Engineer: Which surface of the target does the binder cover, and what are the two starting sequences? The target is a GNAT family acetyltransferase from Gammaproteobacteria, perhaps only one domain of it, and the binder is a nanobody.
Target: MNISITSATLNDVIAITALTHELGYAANETKTQEWLTYILNSATHAVLIAVSGEALCGWIVVEKRISLEAGFKAEITGLVVSTQHRRAGVGNKLVQAAQVWATDLGLTRLAVHSNTTRDASHSFYQSLGFALKKTSHNYEKTI
Starting binder: EVQLVESGGGVVQPGGSLRLSCVASRITVSTAAMAWYRQTPGNQRDWLATIYTKGDTGYADSVKGRFTVSRDNAKNTVYLQMNSLRPEDTALYYCRDVIRRYWGQGTLVTVSS

This is the structural model for those sequences.
């Protein structure tokens, strides 16, 4: 199975929405278009898609981040792989492409937050050379 | 190779109704995200409606309330019910498997008095 990785375009909105629905998220075509438009116009973000033949198999979003205490890093903020392509090859290729994007920006760290209840995600990232650094709480307040 | 065959187009008066069908082969519509698009000459194809694998649907504002997408898994077929048709709905209508990026051949709908 040949997997190619390319940048998403606005022609991918409906397919991206469909994959996000497949994972159980409440995806919306209008919101997906709005958010994709923002990301595509950002110099600090990339959204990459995985394609097998003509079929869209997954997407990844990666962002350049800065913190005052730790400096620059790349962070994966979303990774979706089609249920029909759950073999490790698609996710691996997407993460590798995000890593290439990050190194082209001169970044030396690639981070991801994984839900502590998703054991398969822990194994996946560890197999790609990620080391567990910390566990933390995520707090949110509506304003 | 995936094939999508649309049918049900034709000529109808304003205010009328049509039901389009899209018969799929080599994919199973119940496990695909299937969409309808339309195209007028000189323009890009416009998205109209999607039915997702779990059965939920989404609609473009221009057709919401007038068009309904549905499927019959036993017949491997997707439908577009079009009500309250207007002359501006005149177009070539396409079915698509949005993830696999396959298009059908299209079926022509003409709304005129």

Analyst: The nanobody sits on a helical surface with a strand edge beside it. The target offers a greasy patch, Ile14, Ala15, Ala18 and Leu19, ringed by polar and acidic residues: Asp12, His21, Glu29 and Glu54. In the starting design, binder Trp47, a framework residue, lies against target Ile14 and Glu29. From CDR2, Tyr52 covers target Thr17, Ala18 and His21 and hydrogen-bonds to Glu29, while Asp56 hydrogen-bonds to His21. From CDR3, Val98 and Ile99 fill the greasy patch, the backbone of Ile99 pairs with that of target Leu56, Arg100 hydrogen-bonds to Gln84, and Arg101 forms a salt bridge with Asp12 and rests on Glu54.

Engineer: How far can these descriptions be trusted, and how are residues counted?

Analyst: The structures and the effects on binding are all computed by a prediction model, and no experiment has confirmed any of them. Numbering runs straight along each chain, not by an antibody scheme. "The template" means the best design so far, which each edit starts from.

Engineer: Start with G58S, in CDR2. What does the glycine do, and what does the serine change?

Analyst: Gly58 has no side chain and makes only slight contact with target Glu29. The edit is predicted to boost binding, so G58S joins the template. Ser58 now hydrogen-bonds to Glu29. A likely reason is that a small polar side chain gives this acid a partner that glycine cannot.

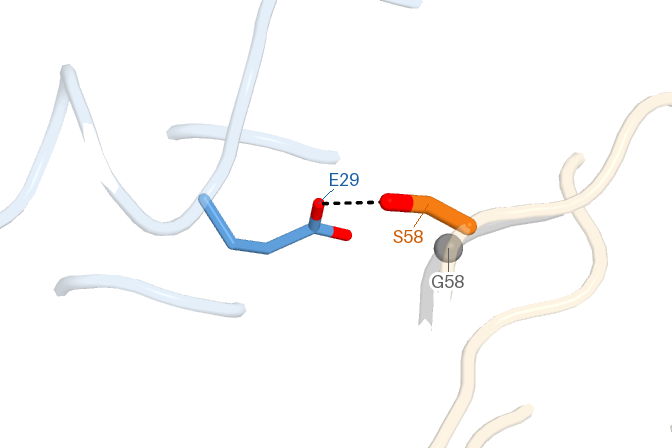
Close-up of G58S, with the old side chain gray, the new one orange and target Glu29 blue. In every panel, a dashed line is a polar contact in that particular model; a bond that most other predictions lack is treated as absent in the text.

Engineer: The second design pairs T50I in CDR2 with I99L in CDR3. What is at stake at each position?

Analyst: In the template, Thr50 hydrogen-bonds to target Glu29. Ile99 lies on Ala18 and Leu19, and its backbone bonds to that of Leu56. Together the edits are predicted to boost binding, and both are carried forward. Ile50 gives up the hydrogen bond for light contact with target Ile14, Ala18 and Glu29. Leu99 keeps the backbone bond and reaches Ala15 as well as Ala18 and Leu19. The salt bridge from binder Arg101 to Asp12 is absent from this model. Better greasy contact may outweigh the lost polar links, but the pair doesn't show which edit matters more.

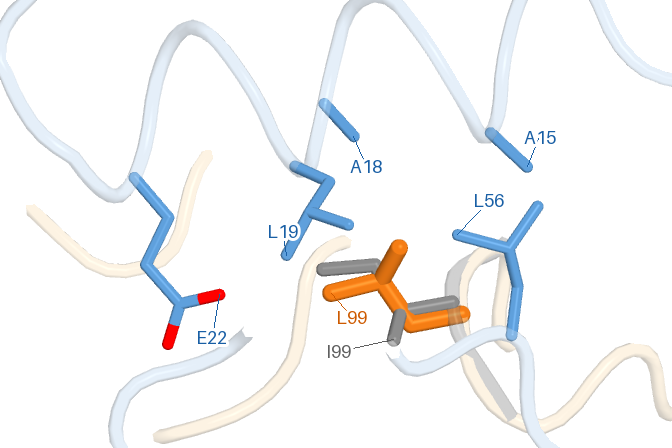
Close-up of I99L, with target Ala15, Ala18, Leu19, Glu22 and Leu56 drawn.

Engineer: Back to position 58 with S58E. Does a longer, charged side chain suit the same spot?

Analyst: Ser58 holds its hydrogen bond to target Glu29 in the template. Replacing it with glutamate is predicted to diminish binding, so the serine stays. Glu58 does find contacts: it lies against target Asn28 and Glu29 and hydrogen-bonds to the backbone of Glu29. However, it also brings one negative charge close to another, and that repulsion is a plausible cause. Nearby, binder Tyr52 gains contact with Thr17 but loses its hydrogen bond to Glu29.

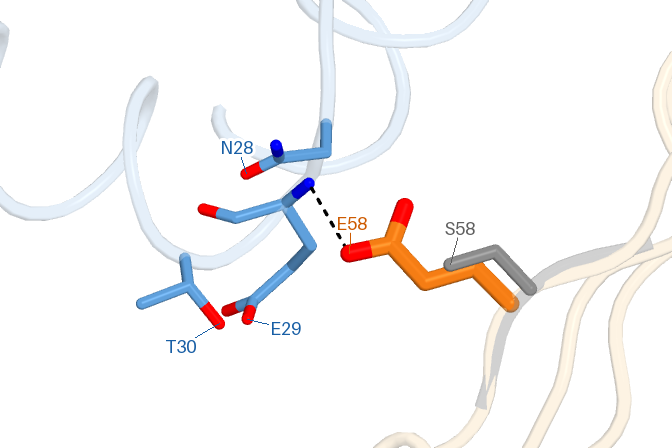
Close-up of S58E, with target Asn28, Glu29 and Thr30 drawn.

Engineer: Now CDR1, with A33W. What does the alanine touch?

Analyst: Very little: Ala33 just brushes target Ala18. The tryptophan is predicted to diminish binding severely, and the template is unchanged. The model no longer settles on a reliable placement for the binder, so there are no new contacts to interpret. Tryptophan is far bulkier than alanine, and there may simply be no room for it.

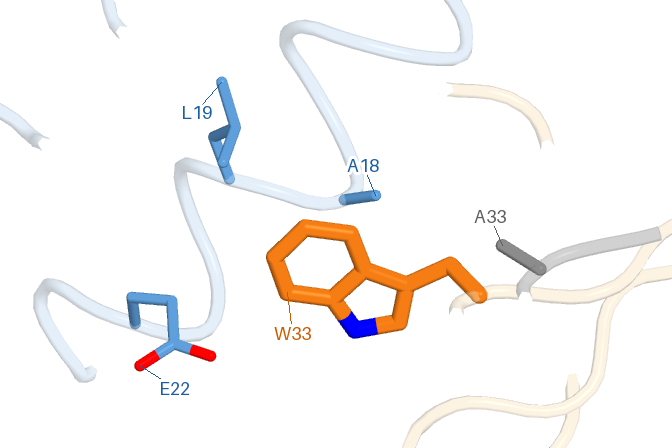
Close-up of A33W, with target Ala18, Leu19 and Glu22 drawn.

Engineer: And A33V, at the same position?

Analyst: The starting point is the same light touch on target Ala18. This time the edit is predicted to boost binding, and A33V enters the template. Val33 rests against target Glu22, and binder Tyr52 now reaches Glu22 too. The modest gain in size probably adds contact without the bulk of tryptophan.

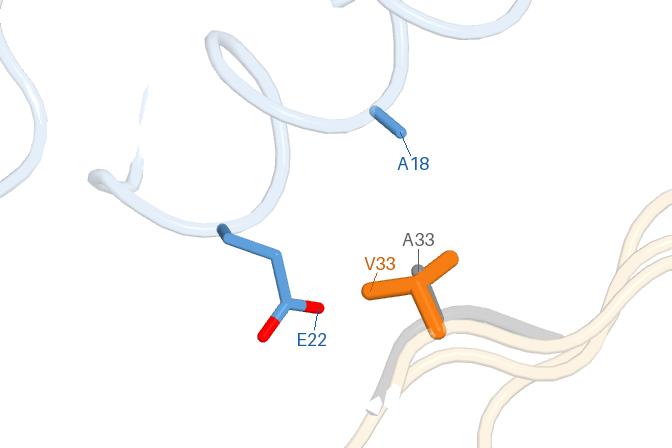
Close-up of A33V, with target Ala18 and Glu22 drawn.

Engineer: The next design combines I50R with R101V, adding a positive charge in CDR2 and removing one from CDR3. What do the old residues contribute?

Analyst: Ile50 lightly touches target Ile14, Ala18 and Glu29. Arg101, in the current template's model, has its salt bridge with Asp12 and lies on Glu54. The double edit is predicted to diminish binding drastically, and neither change is kept. No dependable pose emerges. Losing the positive charge that faces Asp12 could contribute, but the two edits can't be separated.

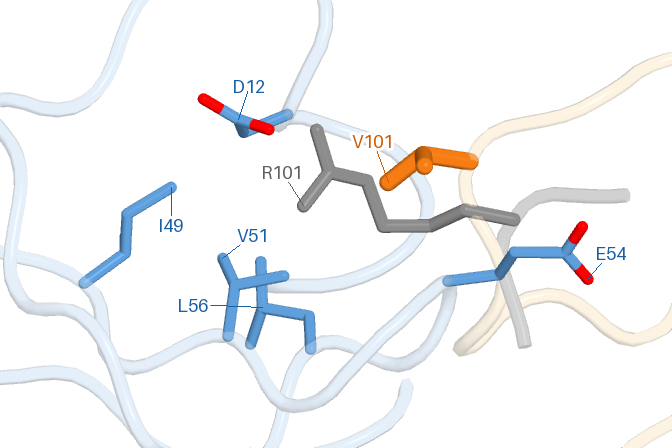
Close-up of R101V, with target Asp12, Ile49, Val51, Glu54 and Leu56 drawn.

Engineer: What about L99V, which trims the CDR3 leucine?

Analyst: Leu99 covers target Ala15, Ala18 and Leu19, and its backbone bonds to that of Leu56. Shortening it is predicted to diminish binding, so the leucine remains. Val99 keeps the backbone bond, but the side-chain contacts with all three helix residues disappear. Valine is probably too small to fill the greasy patch.

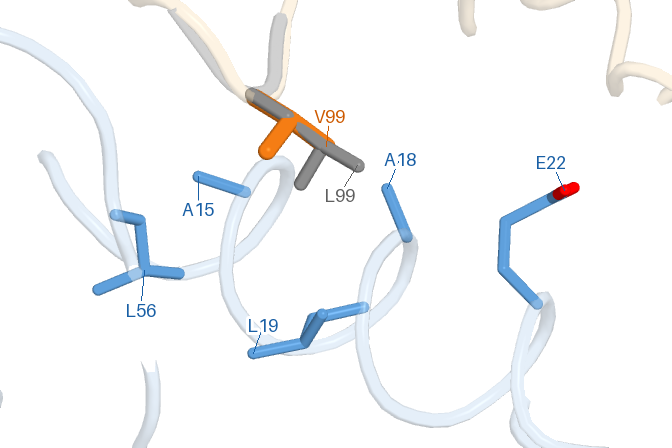
Close-up of L99V, with target Ala15, Ala18, Leu19, Glu22 and Leu56 drawn.

Engineer: Then Y52K+R101M. Both residues have several contacts in the template, don't they?

Analyst: They do. Tyr52 lies across target Ala18, His21 and Glu22 and hydrogen-bonds to Glu29, while Arg101 pairs with Asp12 and covers Glu54. The combination is predicted to diminish binding by a wide margin, and the template stands. The model can't place this binder with confidence. The design gives up an aromatic ring at 52 and a positive charge at 101, and either loss might be responsible.

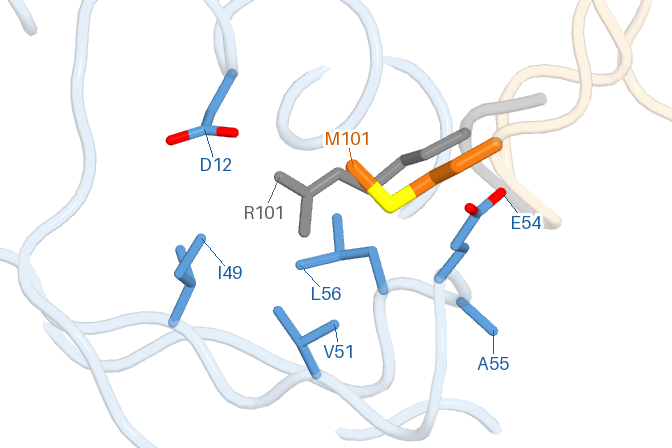
Close-up of R101M, with target Asp12, Ile49, Val51, Glu54, Ala55 and Leu56 drawn.

Engineer: I50V is a much smaller step. Does position 50 notice it?

Analyst: Ile50 has only light contacts, with target Ile14, Ala18 and Glu29. Even so, the edit is predicted to diminish binding, and isoleucine is retained. Val50 touches only Glu29, and lightly. The smaller side chain seems to fall short of the greasy residues.

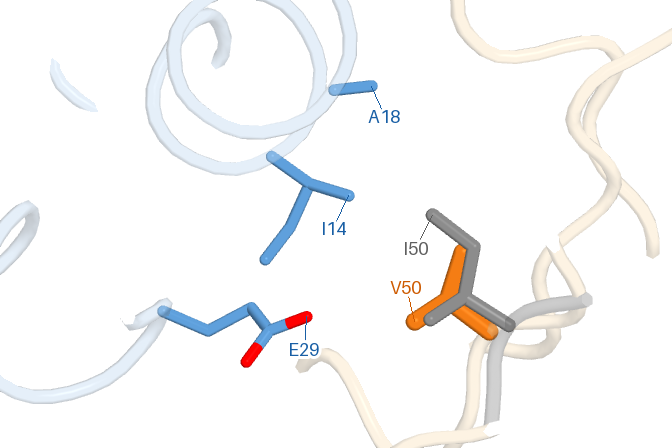
Close-up of I50V, with target Ile14, Ala18 and Glu29 drawn.

Engineer: Turn to Thr53 in CDR2. What does T53A remove?

Analyst: Thr53 meets target Glu22 in three ways: a hydrogen bond from its backbone, another from its side chain, and direct packing. Cutting it back to alanine is predicted to diminish binding, so T53A is not adopted. Ala53 retains only the backbone hydrogen bond. The missing polar group is the likely cause.

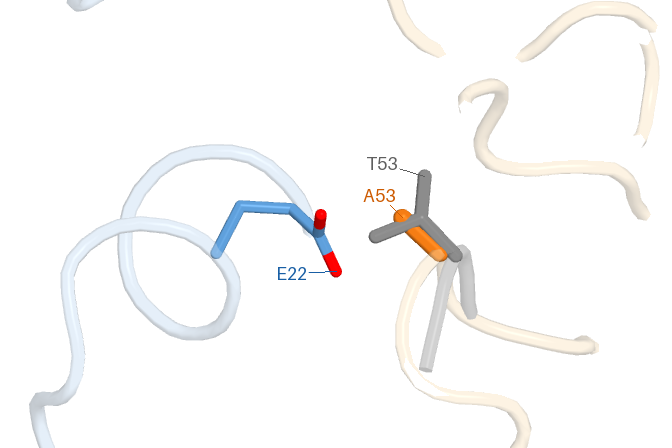
Close-up of T53A, with target Glu22 drawn.

Engineer: Glu22 is acidic, so T53K would put an opposite charge beside it. How does that compare with threonine's hydrogen bonds and packing?

Analyst: The edit is predicted to diminish binding, and the template keeps its threonine. Lys53 does form a salt bridge with target Glu22 and lies against it. But both of threonine's hydrogen bonds are gone, and binder Tyr52 loses its own contact with Glu22. The new charge pair apparently doesn't repay those losses.

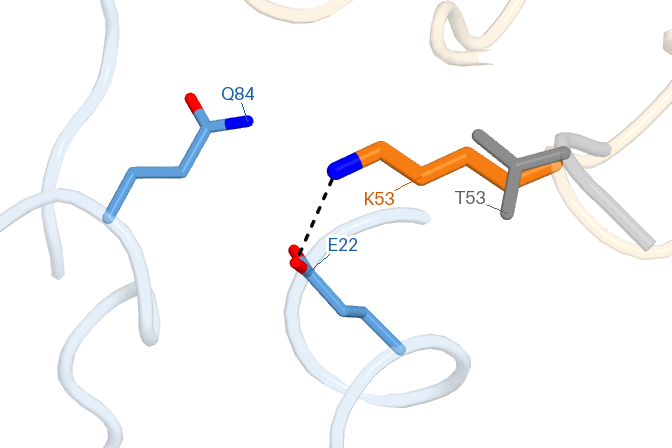
Close-up of T53K, with target Glu22 and Gln84 drawn.

Engineer: Y52L+R101N changes the tyrosine and arginine together again, with different replacements. What happens?

Analyst: The template contacts at stake are Tyr52 on target Ala18, His21 and Glu22, with its hydrogen bond to Glu29, and Arg101 on Asp12 and Glu54. The pair is predicted to diminish binding greatly, and neither edit is carried forward. Once more there is no trustworthy pose to read. Leucine is greasy but not aromatic, and asparagine is polar but uncharged, so each lacks something the original supplies. Which one matters more remains open.

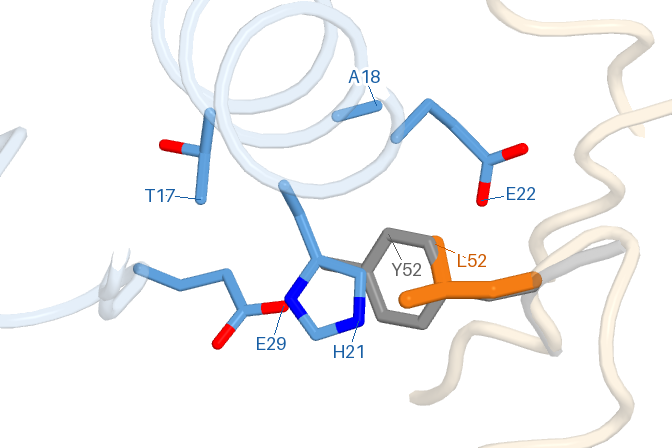
Close-up of Y52L, the variant laid onto the earlier design's pose, with target Thr17, Ala18, His21, Glu22 and Glu29 drawn.

Engineer: T53M offers a longer, greasy side chain at 53. Can it stand in for threonine against Glu22?

Analyst: Threonine's packing and two hydrogen bonds to target Glu22 are again the reference. Methionine is predicted to diminish binding, so Thr53 stays. Met53 keeps the backbone hydrogen bond and the packing, but not the side-chain hydrogen bond. A nonpolar side chain probably can't replace that polar link to an acid.

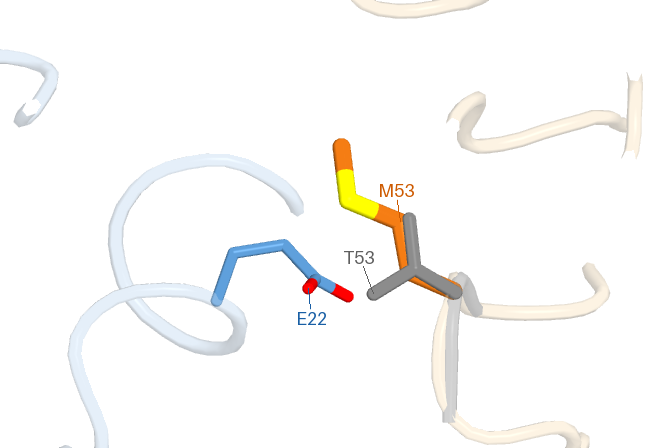
Close-up of T53M, with target Glu22 drawn.

Engineer: V33R+V98L touches CDR1 and CDR3 at once. What do the two valines do?

Analyst: Val33 rests on target Glu22, and Val98 fills in against Ile14 and Ala15. Changing both is predicted to diminish binding heavily, and both valines are kept. The binder's position becomes uncertain, so the contacts explain nothing here. Arginine's size at 33 is one suspect, but the leucine at 98 can't be cleared.

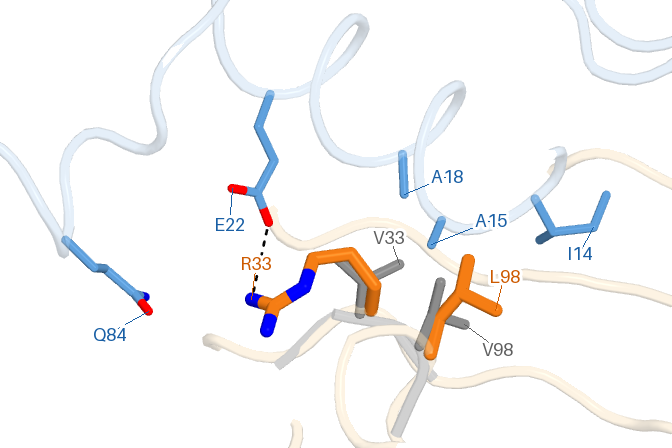
Close-up of V33R and V98L, with target Ile14, Ala15, Ala18, Glu22 and Gln84 drawn.

Engineer: And I50K+Y52H, two neighbors in CDR2?

Analyst: Ile50 makes its light contacts with target Ile14, Ala18 and Glu29; Tyr52 covers Ala18, His21 and Glu22 and bonds to Glu29. This pair is predicted to diminish binding sharply, leaving the template as it was. The model again finds no placement it can support. A charged lysine may suit the greasy surroundings of position 50 poorly, though the histidine could be equally to blame.

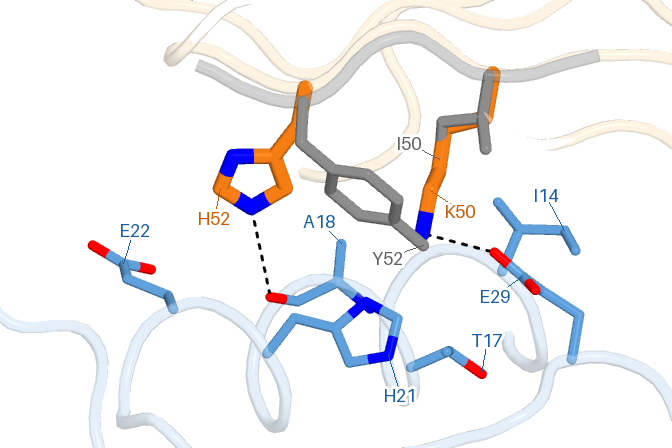
Close-up of I50K and Y52H, with target Ile14, Thr17, Ala18, His21, Glu22 and Glu29 drawn.

Engineer: Which design comes out best overall?

Analyst: The one carrying G58S, T50I, I99L and A33V. It is predicted to bind far better than the starting design, and its modelled interface is confident.
Final binder: EVQLVESGGGVVQPGGSLRLSCVASRITVSTAVMAWYRQTPGNQRDWLAIIYTKGDTSYADSVKGRFTVSRDNAKNTVYLQMNSLRPEDTALYYCRDVLRRYWGQGTLVTVSS

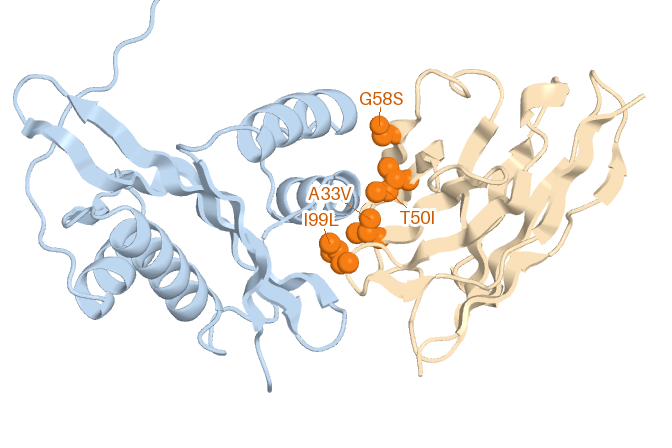
The whole final complex, with the target pale blue, the binder pale orange and the side chains that differ from the start shown as orange spheres.

Engineer: What does this target want from a binder?

Analyst: The predictions favor greasy side chains of the right size at the center and polar partners for the acids around it. At 99, leucine suits target Ala15, Ala18 and Leu19 better than valine. At 50, isoleucine beats valine, though its advantage over the original threonine was only seen alongside I99L. At 33, valine improves on alanine, whereas tryptophan appears to be too much.

Around the edge, a small polar residue works best at 58: serine does better there than glycine or glutamate, and a second acid beside Glu29 is best avoided. At 53, threonine outdoes alanine, lysine and methionine. The lysine result warns that a new salt bridge doesn't guarantee a predicted gain if it displaces other contacts.

Tyr52 and Arg101 look important from their contacts with the target, and every design that alters either one fares much worse. Yet each was changed only together with another residue, so keeping an aromatic at 52 and a positive charge at 101 is a cautious choice, not an isolated finding. The same doubt covers Val98 and charged residues at 33 or 50. Trp47 and Asp56 were never varied; their modelled contacts are the only argument for keeping them.